# Mutating a nanobody against a Flavobacterium sorting domain protein

The target was the Por secretion system C-terminal sorting domain-containing protein from Flavobacterium.

Target sequence: MMTSGTWSPFGDACEITAPGAGAKGLPTASDATASSSFKAAAYPNPFTAAFNIELTSSSQERVQFKVYDMLGKLIEEREVDVNDLVMEKVGAQYPAGVYNVIVSQDGIVKTLRVIKR

Starting nanobody, numbered sequentially along the chain: EVQLVESGGGVVQPGGSLRLSCAASGFTIRNYIMYWYRQAAGIERELIASINFLGITSYVDSVKGRFTISRDNSENTMYLQMNSLRAEDTGLYYCAKGPFDIDVNSEYSGRGEKVWGQGTLVTVSS

Backbone model:
């Protein structure tokens, strides 16, 4: 066990939804490792008022995000300019609970799990 | 050790200006998205400005046109120029380093922790 890896490998132990999981058997842009070309996080998490999505990406294509509750119900969907994404406040009207946030850009998809308290 | 040290806060009249500095050590500031947050008494920290590794800046509406985020990569320092200050700008201002180094291969999405400075107090009062 090394402390240098605590930011990435151990904080997301269940990040099976990393690109390979969603691309099983499908010829997609994410098959090759394209999904490892951008990084996303939500802050704060857990949140009480709202959270922001922080995306590190070299692409200038628009970003879509979809928010689902744990029953799989679509709660919210937005498409925004990548440079405006970080300033979008999300979740202000959500009841307490756990949500999956699916962030996509240029065919690359990441899933974030956020907790409202 | 990664550290951020803010300075430049103080007391200023409405309409005045301040320039905040965020000196970084232990990492290369250019490689990360860098942020300014502020916190008024009794509320959560609010993101107000960001600058990414390409130099592209973003601002919340309440500070657009009044505040300018910038960085000096040779000094490893980020700045926030605050003009036309208002009473509602009063608060503790934090710089923060985003979690992802642009030069390191992405292995994960999801959780990443910011590194924070100690904060510098800005008081705008008549």

All structures and binding effects described here were computed rather than measured.

## The CDR2 and CDR3 contacts

The first design carried F100M, in CDR3, where Phe100 had rested against target Lys39, Ala40, Ala41 and Thr56. The predicted effect was negative, and the starting sequence was kept. The variant could not be placed reliably on the target, but flexible methionine may have covered these strand residues less well than a flat ring.

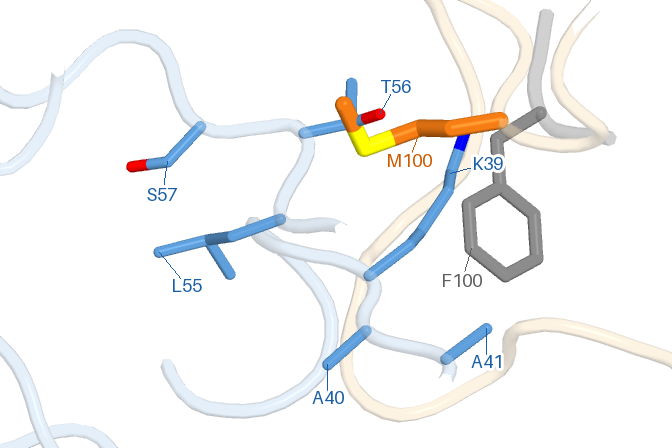
F100M overlaid on the earlier pose, with the old side chain gray, the new one orange, and target residues including Lys39, Ala41 and Thr56 blue. Throughout, dashed lines are the polar contacts of just the one model drawn; some don't hold up in repeat predictions, and the text doesn't count them.

I56R and S106T were tried together. In CDR2, Ile56 had lain against target Asn83; in CDR3, Ser106 had grazed target Ser36, Phe38 and Lys39. The pair had a strongly negative predicted effect and was dropped. With no dependable model of the complex, neither mutation could be singled out.

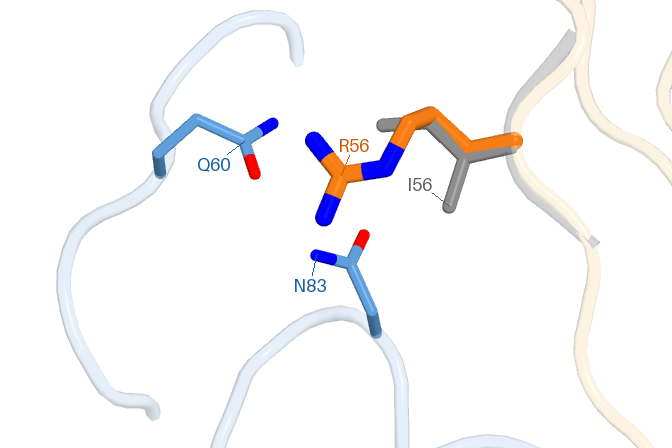
I56R overlaid on the earlier pose, beside target Gln60 and Asn83.

K114R changed a CDR3 lysine that contacted target Tyr43 and formed a salt bridge with target Glu54. Its predicted effect was positive, making this the best design so far. The binder shifted, and Arg114 kept both interactions. Arginine's flat, charged group may have suited the aromatic ring and the carboxylate better than lysine's compact amine.

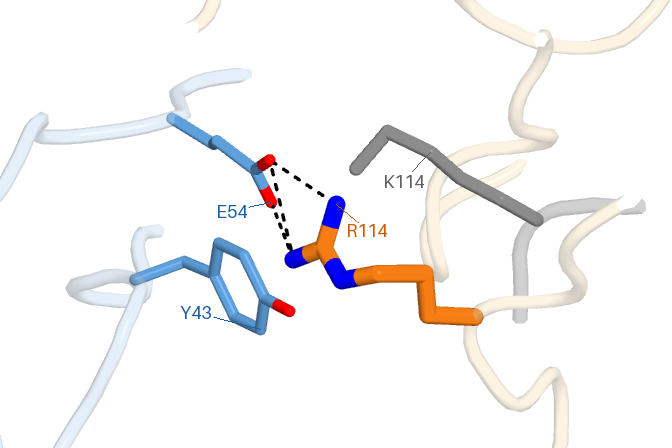
K114R with target Tyr43 and Glu54.

Y59L and I102F were added to that design. Tyr59, in CDR2, had only brushed target Met87, and Ile102, in CDR3, had no consistent partner. The predicted effect was positive, and both were carried forward. Leu59 remained peripheral, while Phe102 lightly touched target Lys39, Thr56 and Ser57. As the binder moved, its Ile33 replaced its Tyr35 against target Glu54, and its Asp101 backbone hydrogen-bonded to target Lys39, although a salt bridge to target Lys89 was lost. The rearrangement may have helped, but neither mutation was tested alone.

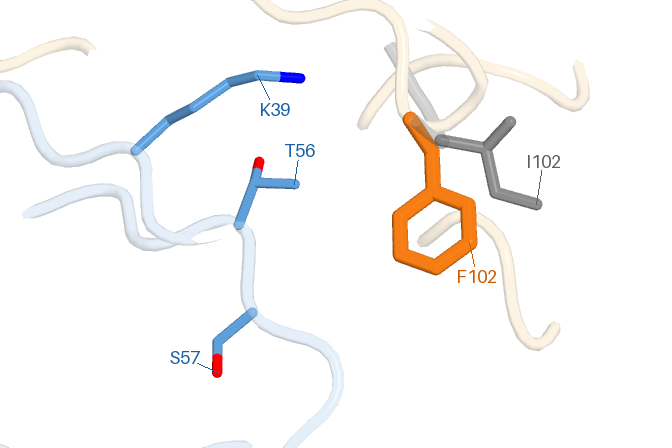
I102F with target Lys39, Thr56 and Ser57.

D103F replaced a CDR3 aspartate that made no lasting contact with the target. Compared with the best design so far, the predicted effect was strongly negative, and the mutation was discarded. Phe103 found no partner either, yet the pose changed and binder Glu107 lost its salt bridge to target Lys110. The aspartate may have supported the loop's shape.

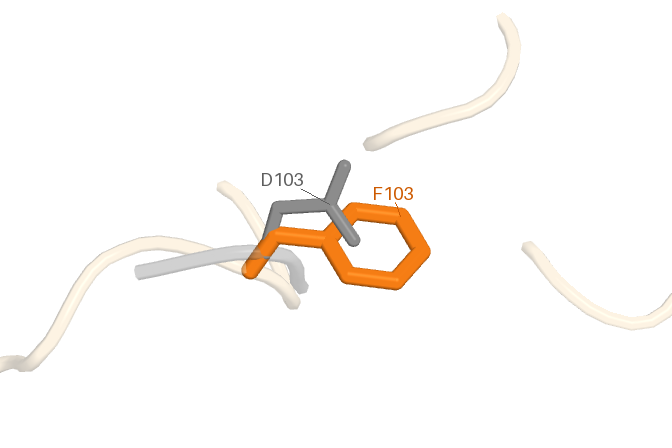
D103F, with the earlier binder superimposed on the new pose and no target residue near enough to show.

## Contacts around target Asn83 and Glu54

I56R was then tested alone, replacing the isoleucine that lay against Asn83 in a target helix. This gave a negative predicted effect, so isoleucine stayed. Arg56 hydrogen-bonded to target Gln60 instead, and binder Tyr35 lost contact with target Val86. The longer, charged side chain probably disturbed the fit against the helix.

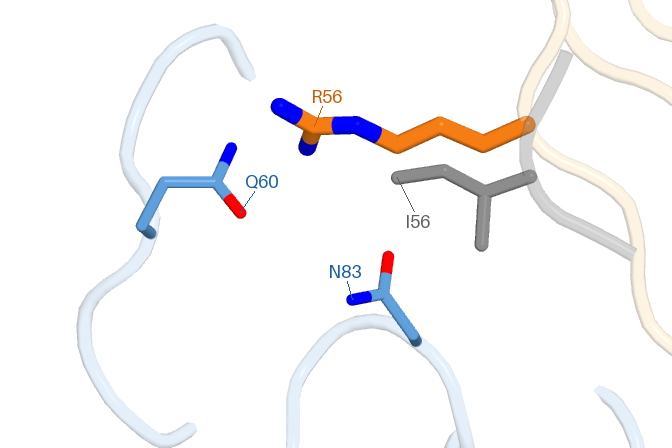
I56R with target Gln60 and Asn83.

The next design combined L54V and S58T in CDR2, where Leu54 had skimmed target Gln60 and Ser58 had contacted target Met87. The predicted effect was strongly negative, and neither was retained. Val54 made no stable contact; Thr58 kept target Met87 and hydrogen-bonded to the backbone of target Asn83. However, the binder shifted and its Gly110 lost a backbone hydrogen bond to target Ala42. Such distant losses may have outweighed the local gain, with either mutation possibly responsible.

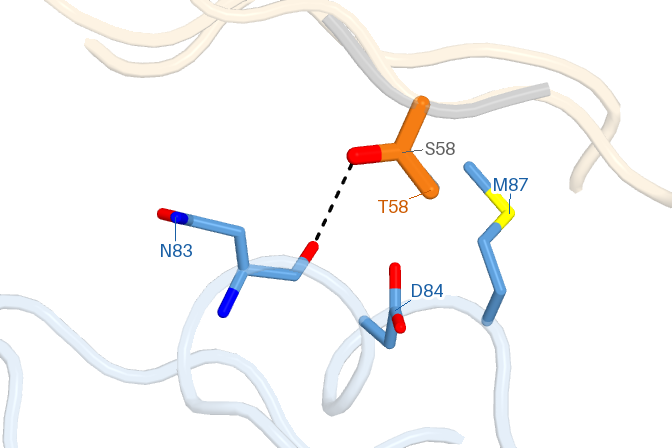
S58T with target Asn83, Asp84 and Met87.

I33G removed a CDR1 side chain that had pressed against target Glu54. A strongly negative predicted effect ruled it out. Gly33 had no persistent contact, and in the altered pose binder Pro99 also left target Glu54. Isoleucine's bulk probably helped seat the loops on this strand.

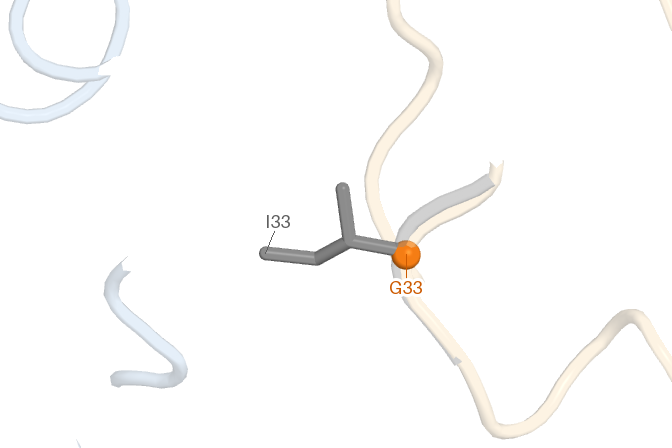
I33G, with the earlier binder overlaid on the new pose and no target residue close enough to draw.

F100Y added a hydroxyl to the CDR3 ring that by now touched target Lys39, Ala40, Ala41, Glu54 and Thr56. The predicted effect was strongly negative, and phenylalanine remained. Tyr100 held only target Lys39 and Ala41 in a shifted pose. Together with the methionine result, this suggested a site suited to a nonpolar ring, with little tolerance for a polar tip.

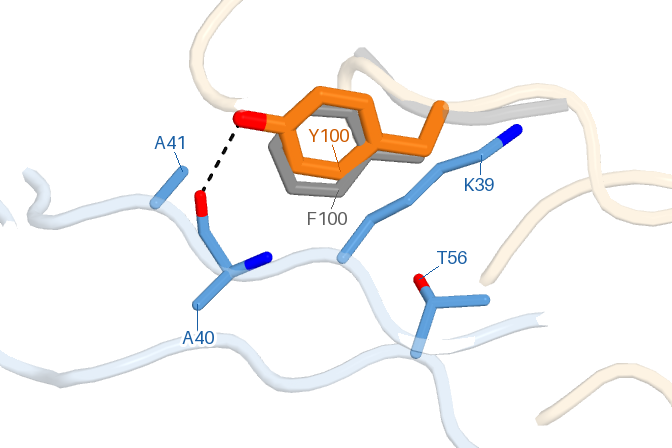
F100Y near target Lys39, Ala40, Ala41 and Thr56, with the earlier binder overlaid on the new pose.

P99G altered the neighboring CDR3 residue, whose ring had sat against target Glu54. Here the predicted effect was positive, and the variant became the best design so far. Gly99 hydrogen-bonded to that glutamate through its backbone. Binder Asn52, Ser58 and Ser106 also gained hydrogen bonds to target Asn83, Asp84 and Ser37, respectively. Proline lacks a backbone NH, so glycine probably helped by supplying one and letting the loop settle.

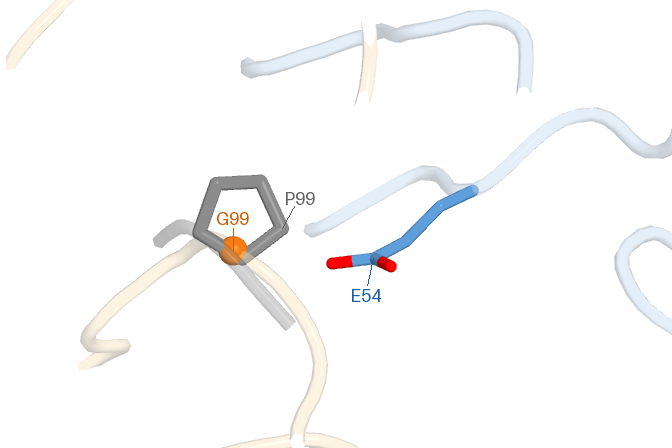
P99G with target Glu54.

## The CDR3 segment along the target strands

E107T was made on the design containing Gly99. Binder Glu107 had contacted target Phe38 and Lys110, forming a salt bridge with the lysine. The predicted effect was strongly negative, so glutamate was kept. Thr107 made only glancing contacts with target Met2, Cys14 and Thr17. Losing the charge pair to a short, neutral side chain was the likely cost.

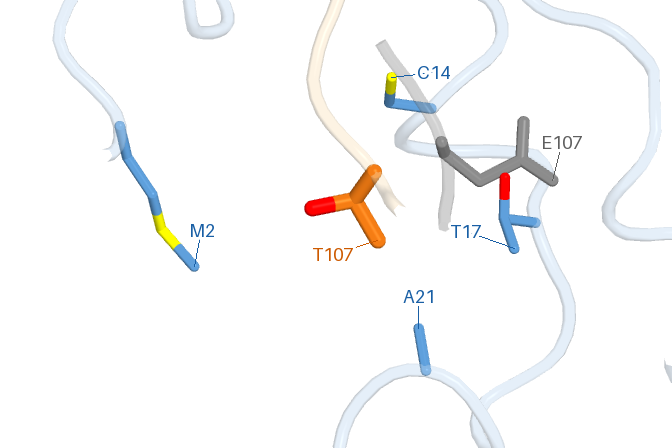
E107T near target Met2, Cys14 and Thr17, with the earlier binder overlaid on the new pose.

R111S shortened an arginine that had lain against Asn45 in a target loop and hydrogen-bonded to its backbone. Its predicted effect was negative, and it was set aside. Ser111 scarcely reached target Ala41, and the binder moved, loosening the fit of its Glu107 against target Phe38 and Lys110. Arginine's reach may have steadied this whole segment.

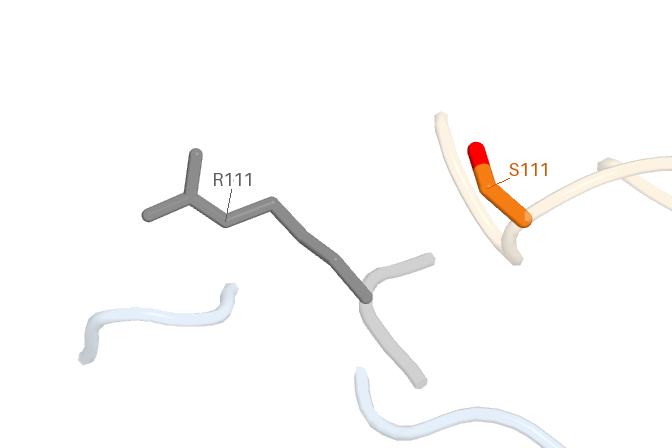
R111S, with the earlier binder superimposed on the new pose and no target residue within drawing range.

E107V and G112M came as a pair. Glu107 had engaged target Phe38 and Lys110, while Gly112 had shared a backbone hydrogen bond with target Ala42. Their combined predicted effect was strongly negative, and both were dropped. Val107 had no regular partner, whereas Met112 met target Ala41, Tyr43 and Glu54. The pose changed, and backbone hydrogen bonds to target Ser37, Lys39 and Ala42 disappeared. The missing salt bridge probably contributed, as with E107T; methionine's own effect remained unknown.

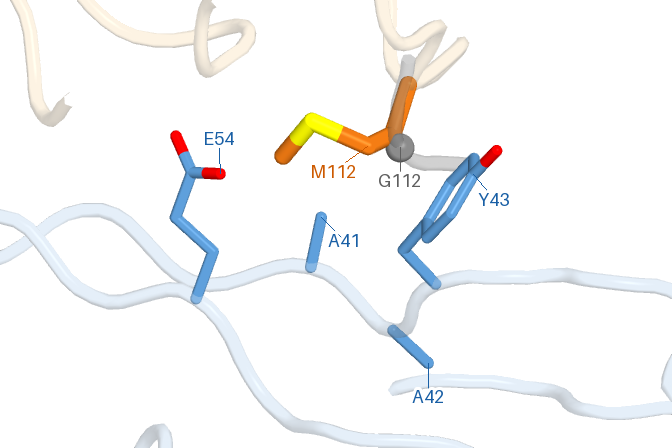
G112M near target Ala41, Ala42, Tyr43 and Glu54, with the earlier binder overlaid on the new pose.

## Contacts at target Tyr43, Asn83 and Asn45

R114I replaced the arginine that touched target Tyr43 and paired with target Glu54. The predicted effect was negative, leaving the best design so far unchanged. Ile114 still met the tyrosine but formed no salt bridge, and CDR2 lost contacts with target Asn83 and Asp84 as the binder shifted. Nonpolar contact alone apparently could not replace a positive charge.

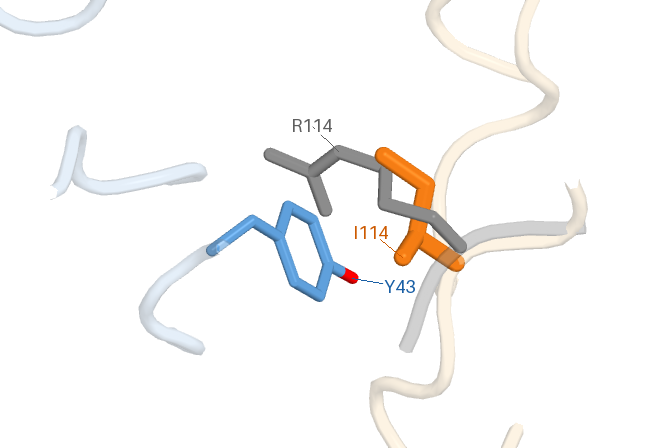
R114I beside target Tyr43, with the earlier binder overlaid on the new pose.

I56H and L59I changed CDR2, where Ile56 had rested on target Asn83 and Leu59 had brushed target Met87. The pair was rejected for a negative predicted effect. His56 kept its partner and added a hydrogen bond to that residue's backbone, while Ile59 stayed peripheral. Elsewhere, binder Arg111 lost its hydrogen bond to target Asn45. The local contacts did not explain the result.

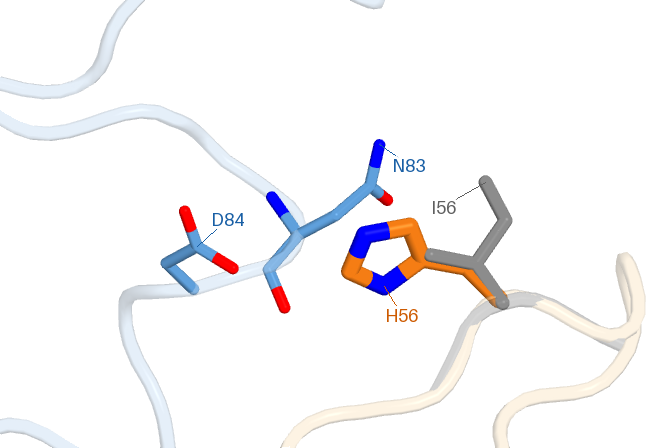
I56H near target Asn83 and Asp84, with the earlier binder overlaid on the new pose.

R111L exchanged the arginine hydrogen-bonded to the backbone of target Asn45 for leucine. The predicted effect was negative, and arginine was retained. Leu111 only grazed target Ala41, Ala42 and Asn45, and binder Ser106 and Tyr108 lost backbone hydrogen bonds to target Ser37 and Phe38, respectively. Like serine, leucine probably lacked the combination of length and hydrogen bonding that suited this position.

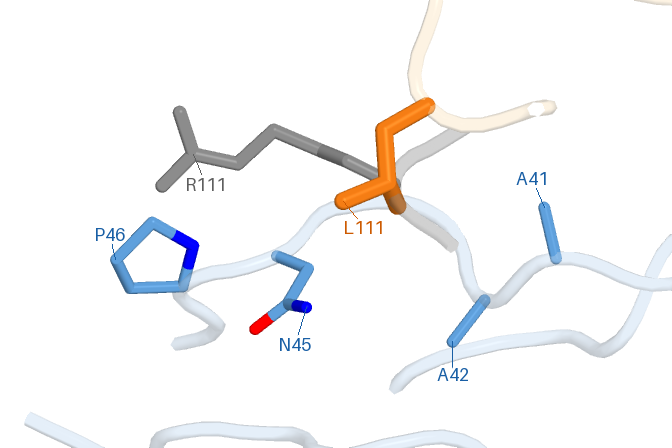
R111L with target Ala41, Ala42, Asn45 and Pro46.

## The interface as a whole

The best design overall carried Y59L, P99G, I102F and K114R. Relative to the starting nanobody, their predicted effect was strongly positive, and the interface was modelled with confidence.

Final sequence: EVQLVESGGGVVQPGGSLRLSCAASGFTIRNYIMYWYRQAAGIERELIASINFLGITSLVDSVKGRFTISRDNSENTMYLQMNSLRAEDTGLYYCAKGGFDFDVNSEYSGRGERVWGQGTLVTVSS

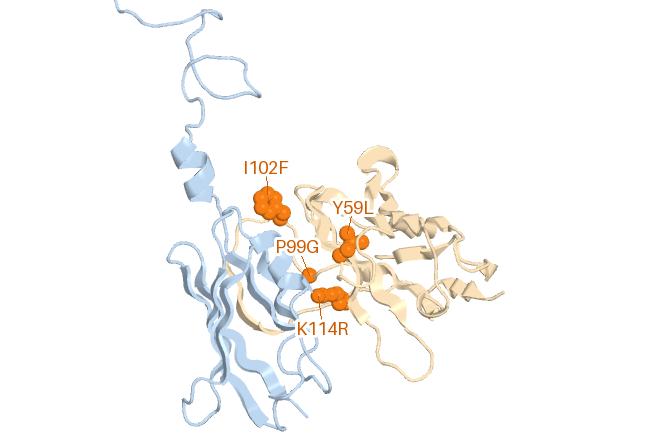
The final complex, with the target pale blue, the binder pale orange and the side chains that differ from the start as orange spheres.

The predictions favored a binder whose CDR3 backbone hydrogen-bonded along target Ser37 to Ala42. Around that pairing, they favored a nonpolar aromatic ring at binder position 100, an acid at 107 facing target Lys110, and arginine at 111 reaching target Asn45. Target Glu54 was best served by isoleucine's bulk at binder position 33, glycine's available backbone at 99, and arginine at 114, which also met target Tyr43. Against the target helix, the preferred CDR2 kept Ile56 and Ser58.

The predictions disfavored removing the charges at binder positions 107, 111 and 114, stripping the side chain from 33, and placing arginine at 56, methionine or tyrosine at 100, or phenylalanine at 103. A new local contact generally did not pay when it came with a loss of backbone pairing along the target strand.